# Antibody Fv variants against TusB

The antibody covers a mixed surface of TusB, a sulfurtransferase complex subunit from Gammaproteobacteria. Strand and loop residues present prolines, leucines and a phenylalanine, while neighbouring helices and loops add charged and polar side chains.

Target sequence: MSTTLHILFSAELPPALARLWSPGDSLLLAGAAVTLALRARPDGGQPATALPAPVFALAADVQARGLGERWPAGTPLLEAEDWVRLVTRHDKSLSWS

Starting Fv: VH: QVQLQESGPGLVKPSETLSLTCTVSGFLSSGLKYHWVRQAPGKGLEWLGVITAGGSTNYNTPFTSRLTISVDTSKNQFSLKLSSVTAADTAVYYCARGLNGEFSHWGQGTLVTVSS VL: EIVLTQSPDFQSVTPKEKVTITCRASQSVRNHLHWYQQKPDQSPKLLIKHLFLQASGIPSRFSGSGSGTDFTLTINSLEAEDAATYYCQQSYEFPLTFGQGTKLEIK

A model of the two together, with the target as the first chain:
Amino acid sequence: MSTTLHILFSAELPPALARLWSPGDSLLLAGAAVTLALRARPDGGQPATALPAPVFALAADVQARGLGERWPAGTPLLEAEDWVRLVTRHDKSLSWS
Amino acid sequence: QVQLQESGPGLVKPSETLSLTCTVSGFLSSGLKYHWVRQAPGKGLEWLGVITAGGSTNYNTPFTSRLTISVDTSKNQFSLKLSSVTAADTAVYYCARGLNGEFSHWGQGTLVTVSS
Amino acid sequence: EIVLTQSPDFQSVTPKEKVTITCRASQSVRNHLHWYQQKPDQSPKLLIKHLFLQASGIPSRFSGSGSGTDFTLTINSLEAEDAATYYCQQSYEFPLTFGQGTKLEIK
């Protein structure tokens, strides 16, 4: 029943993240990691690395990289205060860089 | 705290154009979306359309021929015009804003009555 | 267009009880499902965004759950101030759509 918020900061999805994933976990894309959501586009017609779900991205990091206009619908954007609420919904958090 | 305020005439004659303006405290943000939603008396919520600070729009299908949403970034305003109104357009009109199509901030709403 | 169907349309409830309201989408909206509370003569207020995230200032008794096409809003210990109409809304695709609403009254 212990749930983990996985916070990913790099543009590469660690294989260990999948092995540590449990029901009730969530993924937050921060920093360069927001670019991973562009590869997980639904119905893009191309294979993409499936991200664990539910998955979110920090709006500030998307905006800083100029991705806001191109941002796909499949990964909701969160403001910084939403991060706090996301953290408090999980028993612990684990950062990946 | 960001506030949104609707303004415009509360009474419009049939066949004329309903015109409303939403004033946003602070600046219109390029990362946010600005929406119009209405609610007929005793009825549910109906999304009308959206505009970005850059002027890109999307309109609900029944309104595509009658609805224009526009933005004036110098005044921190966005506006709605609905032409050829009938009694069916009588509603409380809300402006709203949000990041991903959810509506995190709403105006107070303004009742517009279409009557001769 | 994605149709959201809420159940029930109306519910009369006792304070302190657990209340659930459901929303069914005509096709998957993934986690792009949001909940609003609207009290008489007021603007709607965002309660839950993106399936389960509470909006700012929302009491912990409100929670969201579900997946894909079937969603639930839960009020774990109902308070008298929770008497209102509740709407679900999807932002997965245009046009953005709302459910028809669920009215809660206090017994």

Numbering is sequential along each chain, and residues without a heavy-chain or light-chain label belong to TusB. The nonpolar part of the site includes P54, F56, P76, L77, L78 and L86, and the charged part includes E69, E79, D82, R85 and R89. All structures and binding outcomes here are computed, and none has been tested by experiment.

## Candidate 1: light-chain F52Y

Light-chain F52Y, in CDR-L2, leaves predicted binding about level with the starting design, which remains the baseline. Both rings lie against P54, F56, L86 and R89. Tyrosine adds a hydrogen bond to S26 but loses the backbone hydrogen bond to R89, and light-chain R30 gains one to the L51 backbone. These polar changes may roughly cancel.

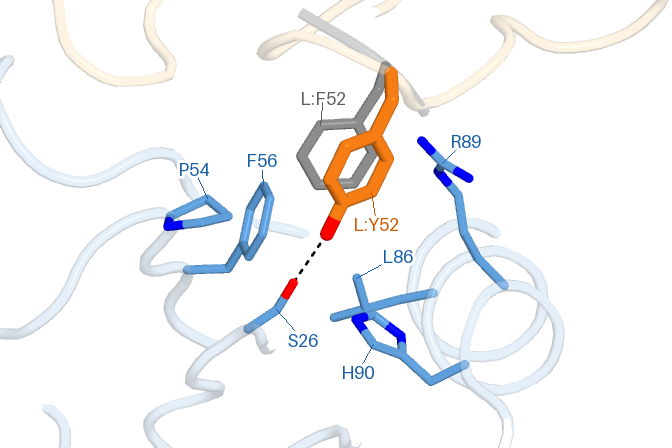
Light-chain F52Y, with the old side chain in gray, the new one in orange, and target residues including S26, F56 and R89 in blue. In every panel, a dashed line is a polar contact in that particular model; the discussion ignores those that don't recur across predictions.

## Candidate 2: heavy-chain N100L

Predicted binding is far weaker with heavy-chain N100L, and the mutation is dropped. The CDR-H3 asparagine rests against P76 and L77. The leucine variant cannot be placed reliably on the target, so contacts cannot explain the loss. A branched, nonpolar side chain may fit poorly beside this loop's polar backbone.

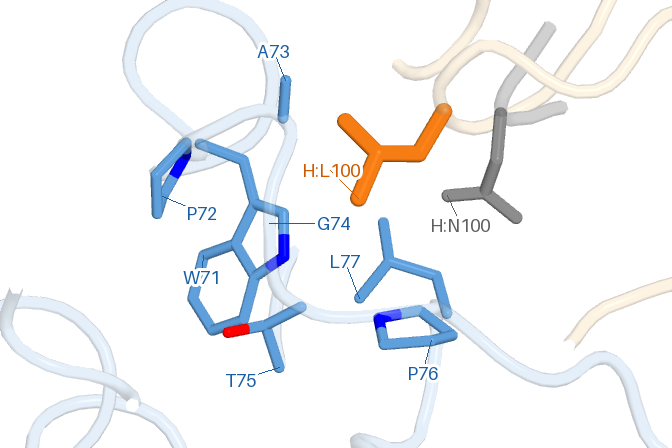
Heavy-chain N100L beside the target stretch from W71 to L77.

## Candidate 3: light-chain L53W

Light-chain L53W gives a far poorer predicted binder than the baseline and is set aside. This CDR-L2 leucine sits among F56, L78 and L86, a natural match for an aliphatic side chain. Tryptophan yields no dependable model of the complex. It is also hydrophobic, so its bulk is a plausible cause.

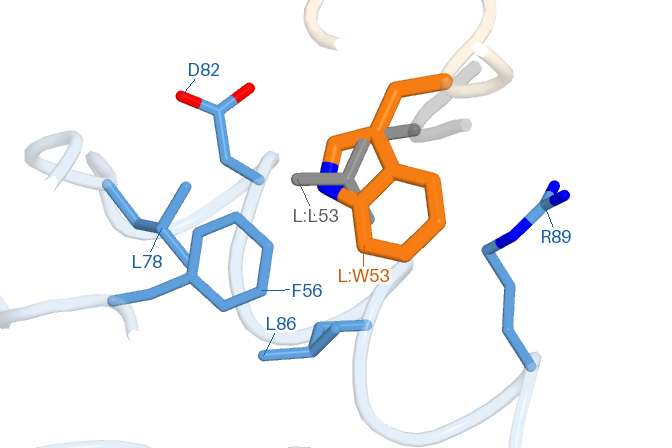
Light-chain L53W with target residues F56, L78, D82, L86 and R89.

## Candidate 4: light-chain L53T

With light-chain L53T, predicted binding is again far weaker, and the baseline stands. The binding geometry is too uncertain to read, but a short, polar threonine probably cannot cover F56, L78 and L86 as leucine does. Together with the tryptophan result, this suggests that both size and nonpolar character matter here.

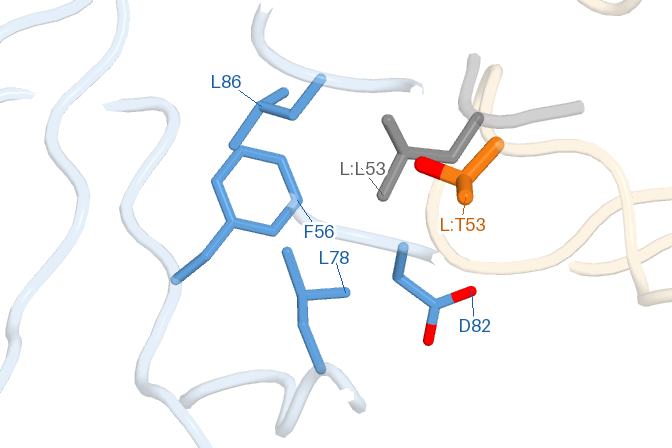
Light-chain L53T with target residues F56, L78, D82 and L86.

## Candidate 5: heavy-chain L32Y

Heavy-chain L32Y makes a better predicted binder and becomes the baseline. Leucine at this CDR-H1 position has no consistent contact with TusB, whereas tyrosine forms a hydrogen bond to E79. The longer side chain carries a hydroxyl suited to a carboxylate, although the ring itself may also contribute.

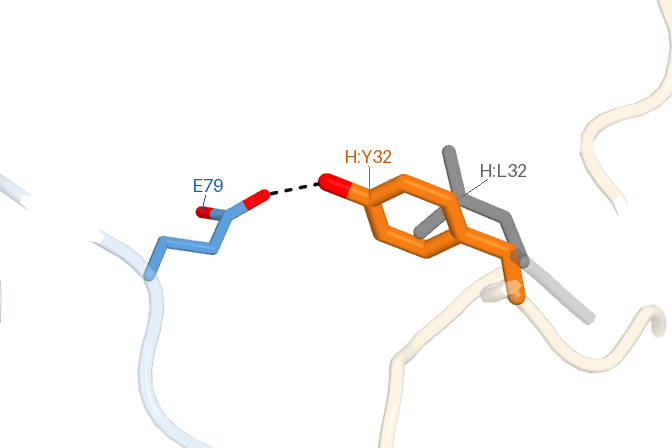
Heavy-chain L32Y and target residue E79.

## Candidate 6: light-chain K49V

Predicted binding weakens with the framework mutation light-chain K49V, which is not kept. Lysine forms a salt bridge with D82, while the short, uncharged valine makes no lasting contact.

CDR-H3 contacts shift too. Heavy-chain L99 reaches L78, and heavy-chain N100 exchanges its P76 contact and its hydrogen bond to the L77 backbone for bonds to the P72 and T75 backbones. The missing charge pair is the simplest explanation, though this rearrangement could play a part.

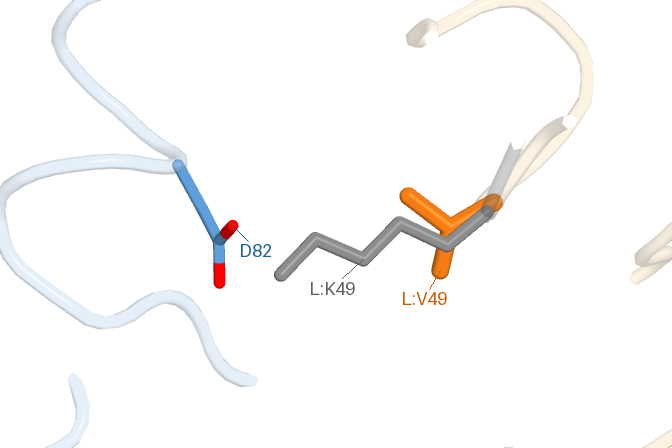
Light-chain K49V and target residue D82.

## Candidate 7: heavy-chain N100S

Heavy-chain N100S strengthens predicted binding and is carried forward with heavy-chain L32Y. Like asparagine in the baseline, serine touches P76 and L77 and hydrogen-bonds to the L77 backbone, so local contacts do not explain the gain. Elsewhere, light-chain R30 picks up hydrogen bonds to the A48 and L51 backbones and settles against A53. Given the leucine result, a small polar residue may let the Fv seat more comfortably.

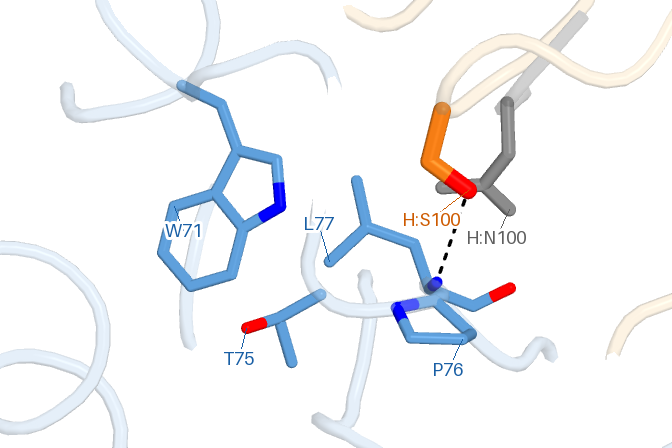
Heavy-chain N100S with target residues W71, T75, P76 and L77.

## Candidate 8: light-chain N31Y

Predicted binding is far stronger with light-chain N31Y, which joins the baseline. The CDR-L1 asparagine touches P54 and hydrogen-bonds to the V55 backbone. Tyrosine keeps both interactions and extends to F56 and P76. Aromatic rings fit well against proline and phenylalanine, so added nonpolar burial probably drives the gain.

Heavy-chain L99 also gains contact with L78. The improvement comes even though heavy-chain S100 no longer packs against L77, and hydrogen bonds from heavy-chain K33 to the G68 backbone and from light-chain R30 to the A48 backbone disappear.

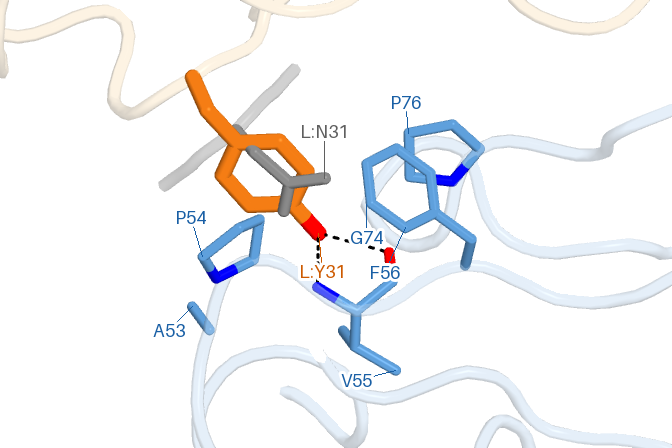
Light-chain N31Y with target residues including P54, V55, F56 and P76.

## Candidate 9: light-chain Y31I

The light-chain Y31I variant is a poorer predicted binder, so tyrosine stays. Isoleucine still meets P54 and F56 but loses P76 and the hydrogen bond to the V55 backbone. A new hydrogen bond between heavy-chain S29 and Q63 does not make up the difference. Hydrophobicity alone seems insufficient where tyrosine offers both reach and a polar group.

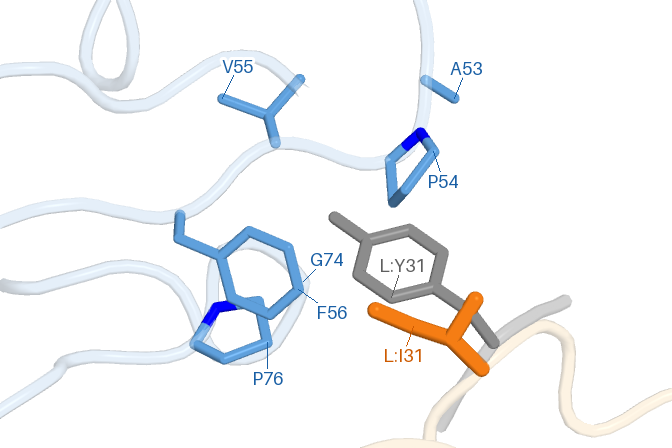
Light-chain Y31I with target residues including P54, V55, F56 and P76.

## Candidate 10: heavy-chain L99K

Heavy-chain L99K weakens predicted binding and is not retained. The CDR-H3 leucine lies against A59, L77, L78 and E79. Lysine loses L78, keeps the others and adds a salt bridge to E79. That charge pair probably fails to repay the lost nonpolar contact and the cost of partly removing a charge from water.

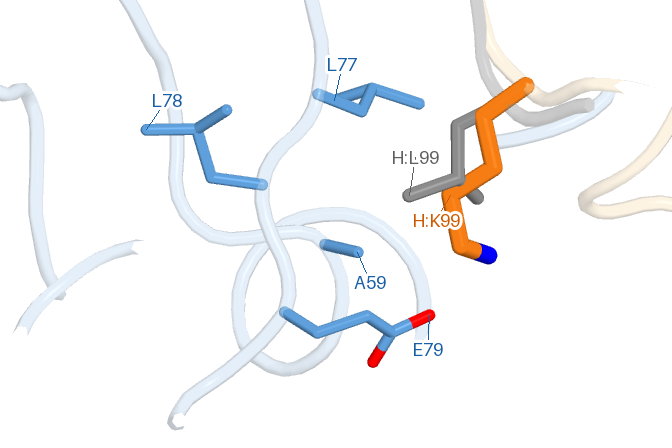
Heavy-chain L99K with target residues A59, L77, L78 and E79.

## Candidate 11: heavy-chain G54S

Predicted binding is essentially unchanged by heavy-chain G54S in CDR-H2, and the baseline keeps glycine. The glycine backbone hydrogen-bonds to E69, whereas serine only grazes that residue, and the bond from heavy-chain T52 to E69 is lost as well. These bonds appear to contribute little, perhaps because water readily replaces them.

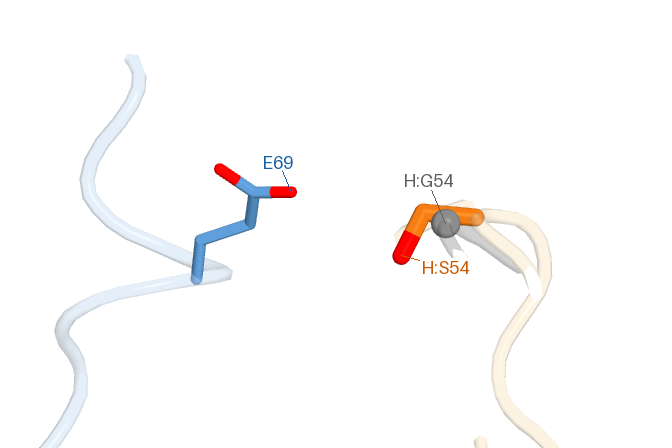
Heavy-chain G54S and target residue E69.

## Candidate 12: light-chain L53T

On the current baseline, light-chain L53T produces a far poorer predicted binder, and leucine is retained. Leucine here contacts L78, R85 and L86, while threonine scarcely reaches L86. This supports the earlier inference that threonine leaves the patch underfilled, and the mutations accepted since then do not offset the loss.

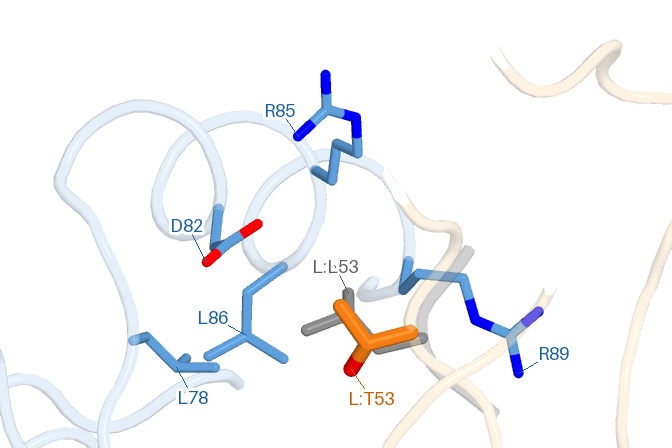
Light-chain L53T with target residues L78, D82, R85, L86 and R89.

## Candidate 13: heavy-chain G31R

Heavy-chain G31R makes little difference to predicted binding and is not adopted. The CDR-H1 glycine lightly brushes Q63 and L77. Arginine lies along A59 and Q63 and forms a salt bridge with E79. The added contacts bring no clear benefit, possibly because ordering and desolvating a long, charged side chain costs about as much as they return.

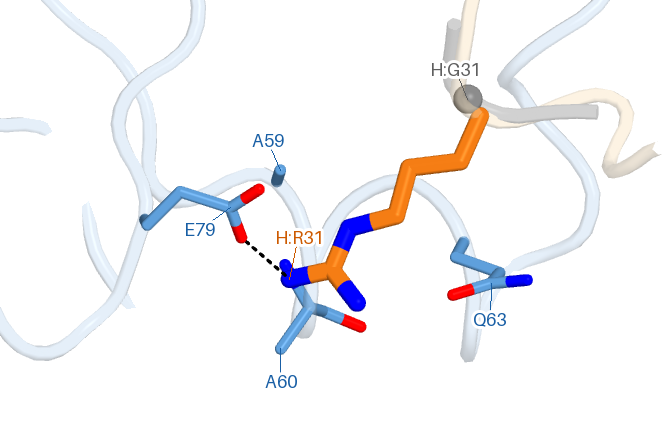
Heavy-chain G31R with target residues A59, A60, Q63 and E79.

## Candidate 14: light-chain R30E

With light-chain R30E, predicted binding stays about the same, and the baseline is unchanged. The CDR-L1 arginine now has only glancing contact with A53 and G74, and glutamate has no stable contact. Tolerance of a charge reversal suggests that this position is peripheral in this baseline.

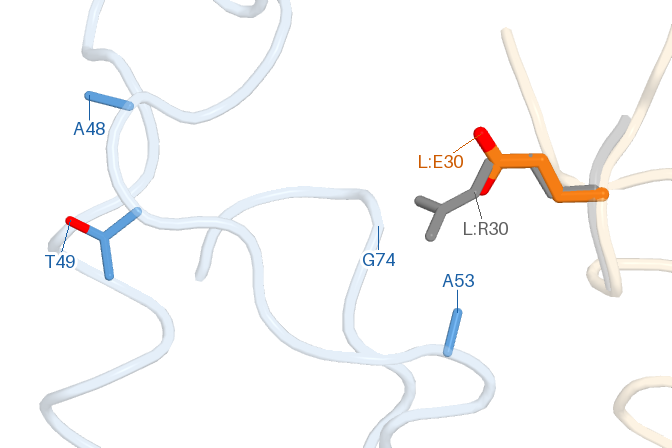
Light-chain R30E with target residues A48, T49, A53 and G74.

## Candidate 15: heavy-chain Y32F

Heavy-chain Y32F gives a comparable predicted binder, and tyrosine remains in place. Without the hydroxyl, the hydrogen bond to E79 disappears and the ring only skims that residue. The advantage of tyrosine over leucine therefore probably owes more to the aromatic ring, perhaps through support of nearby loops, than to the hydrogen bond.

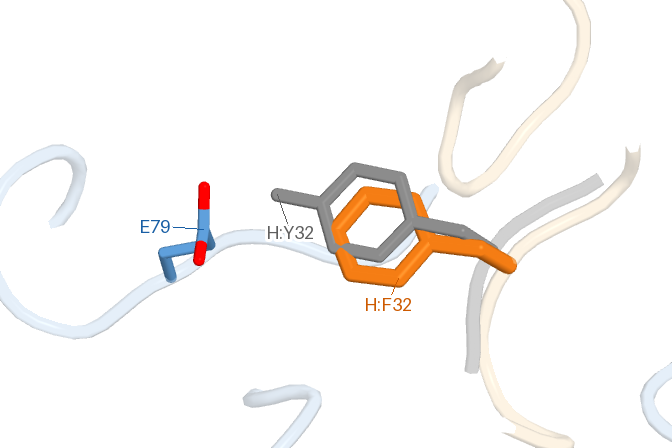
Heavy-chain Y32F and target residue E79.

## Heavy-chain L32Y/N100S with light-chain N31Y

The best design overall is candidate 8, which combines heavy-chain L32Y/N100S with light-chain N31Y. Its predicted binding is far stronger than that of the starting Fv, and its interface is modelled with confidence.

Final Fv: VH: QVQLQESGPGLVKPSETLSLTCTVSGFLSSGYKYHWVRQAPGKGLEWLGVITAGGSTNYNTPFTSRLTISVDTSKNQFSLKLSSVTAADTAVYYCARGLSGEFSHWGQGTLVTVSS VL: EIVLTQSPDFQSVTPKEKVTITCRASQSVRYHLHWYQQKPDQSPKLLIKHLFLQASGIPSRFSGSGSGTDFTLTINSLEAEDAATYYCQQSYEFPLTFGQGTKLEIK

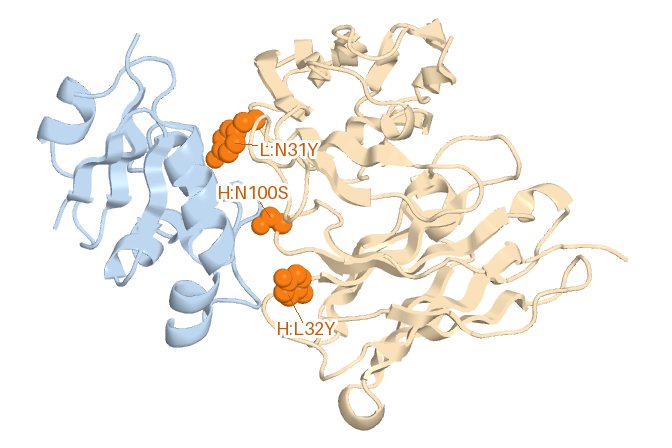
The whole final complex, with TusB in pale blue, the Fv in pale orange, and the side chains changed by heavy-chain L32Y/N100S and light-chain N31Y as orange spheres.

## What the predictions favor against TusB

The predictions favor close coverage of the target's nonpolar patch. Light-chain Y31 spans P54, F56 and P76 while bonding to the V55 backbone, with light-chain H32, H50 and F52 packed nearby. Light-chain position 53 and heavy-chain position 99 both favor leucine, a medium-sized nonpolar side chain, around L78. Heavy-chain position 100 does best with a small polar residue beside the L77 backbone, and heavy-chain position 32 with an aromatic ring. Light-chain K49 supplies a positive charge opposite D82.

The changes to avoid are a bulky or short polar residue at light-chain 53, leucine at heavy-chain 100, lysine at heavy-chain 99, and loss of the light-chain Y31 ring or K49 charge. Light-chain F52Y and R30E and heavy-chain G31R and G54S are each tolerated without clear benefit. An extra hydrogen bond or salt bridge does not by itself ensure stronger predicted binding, especially when it displaces nonpolar packing.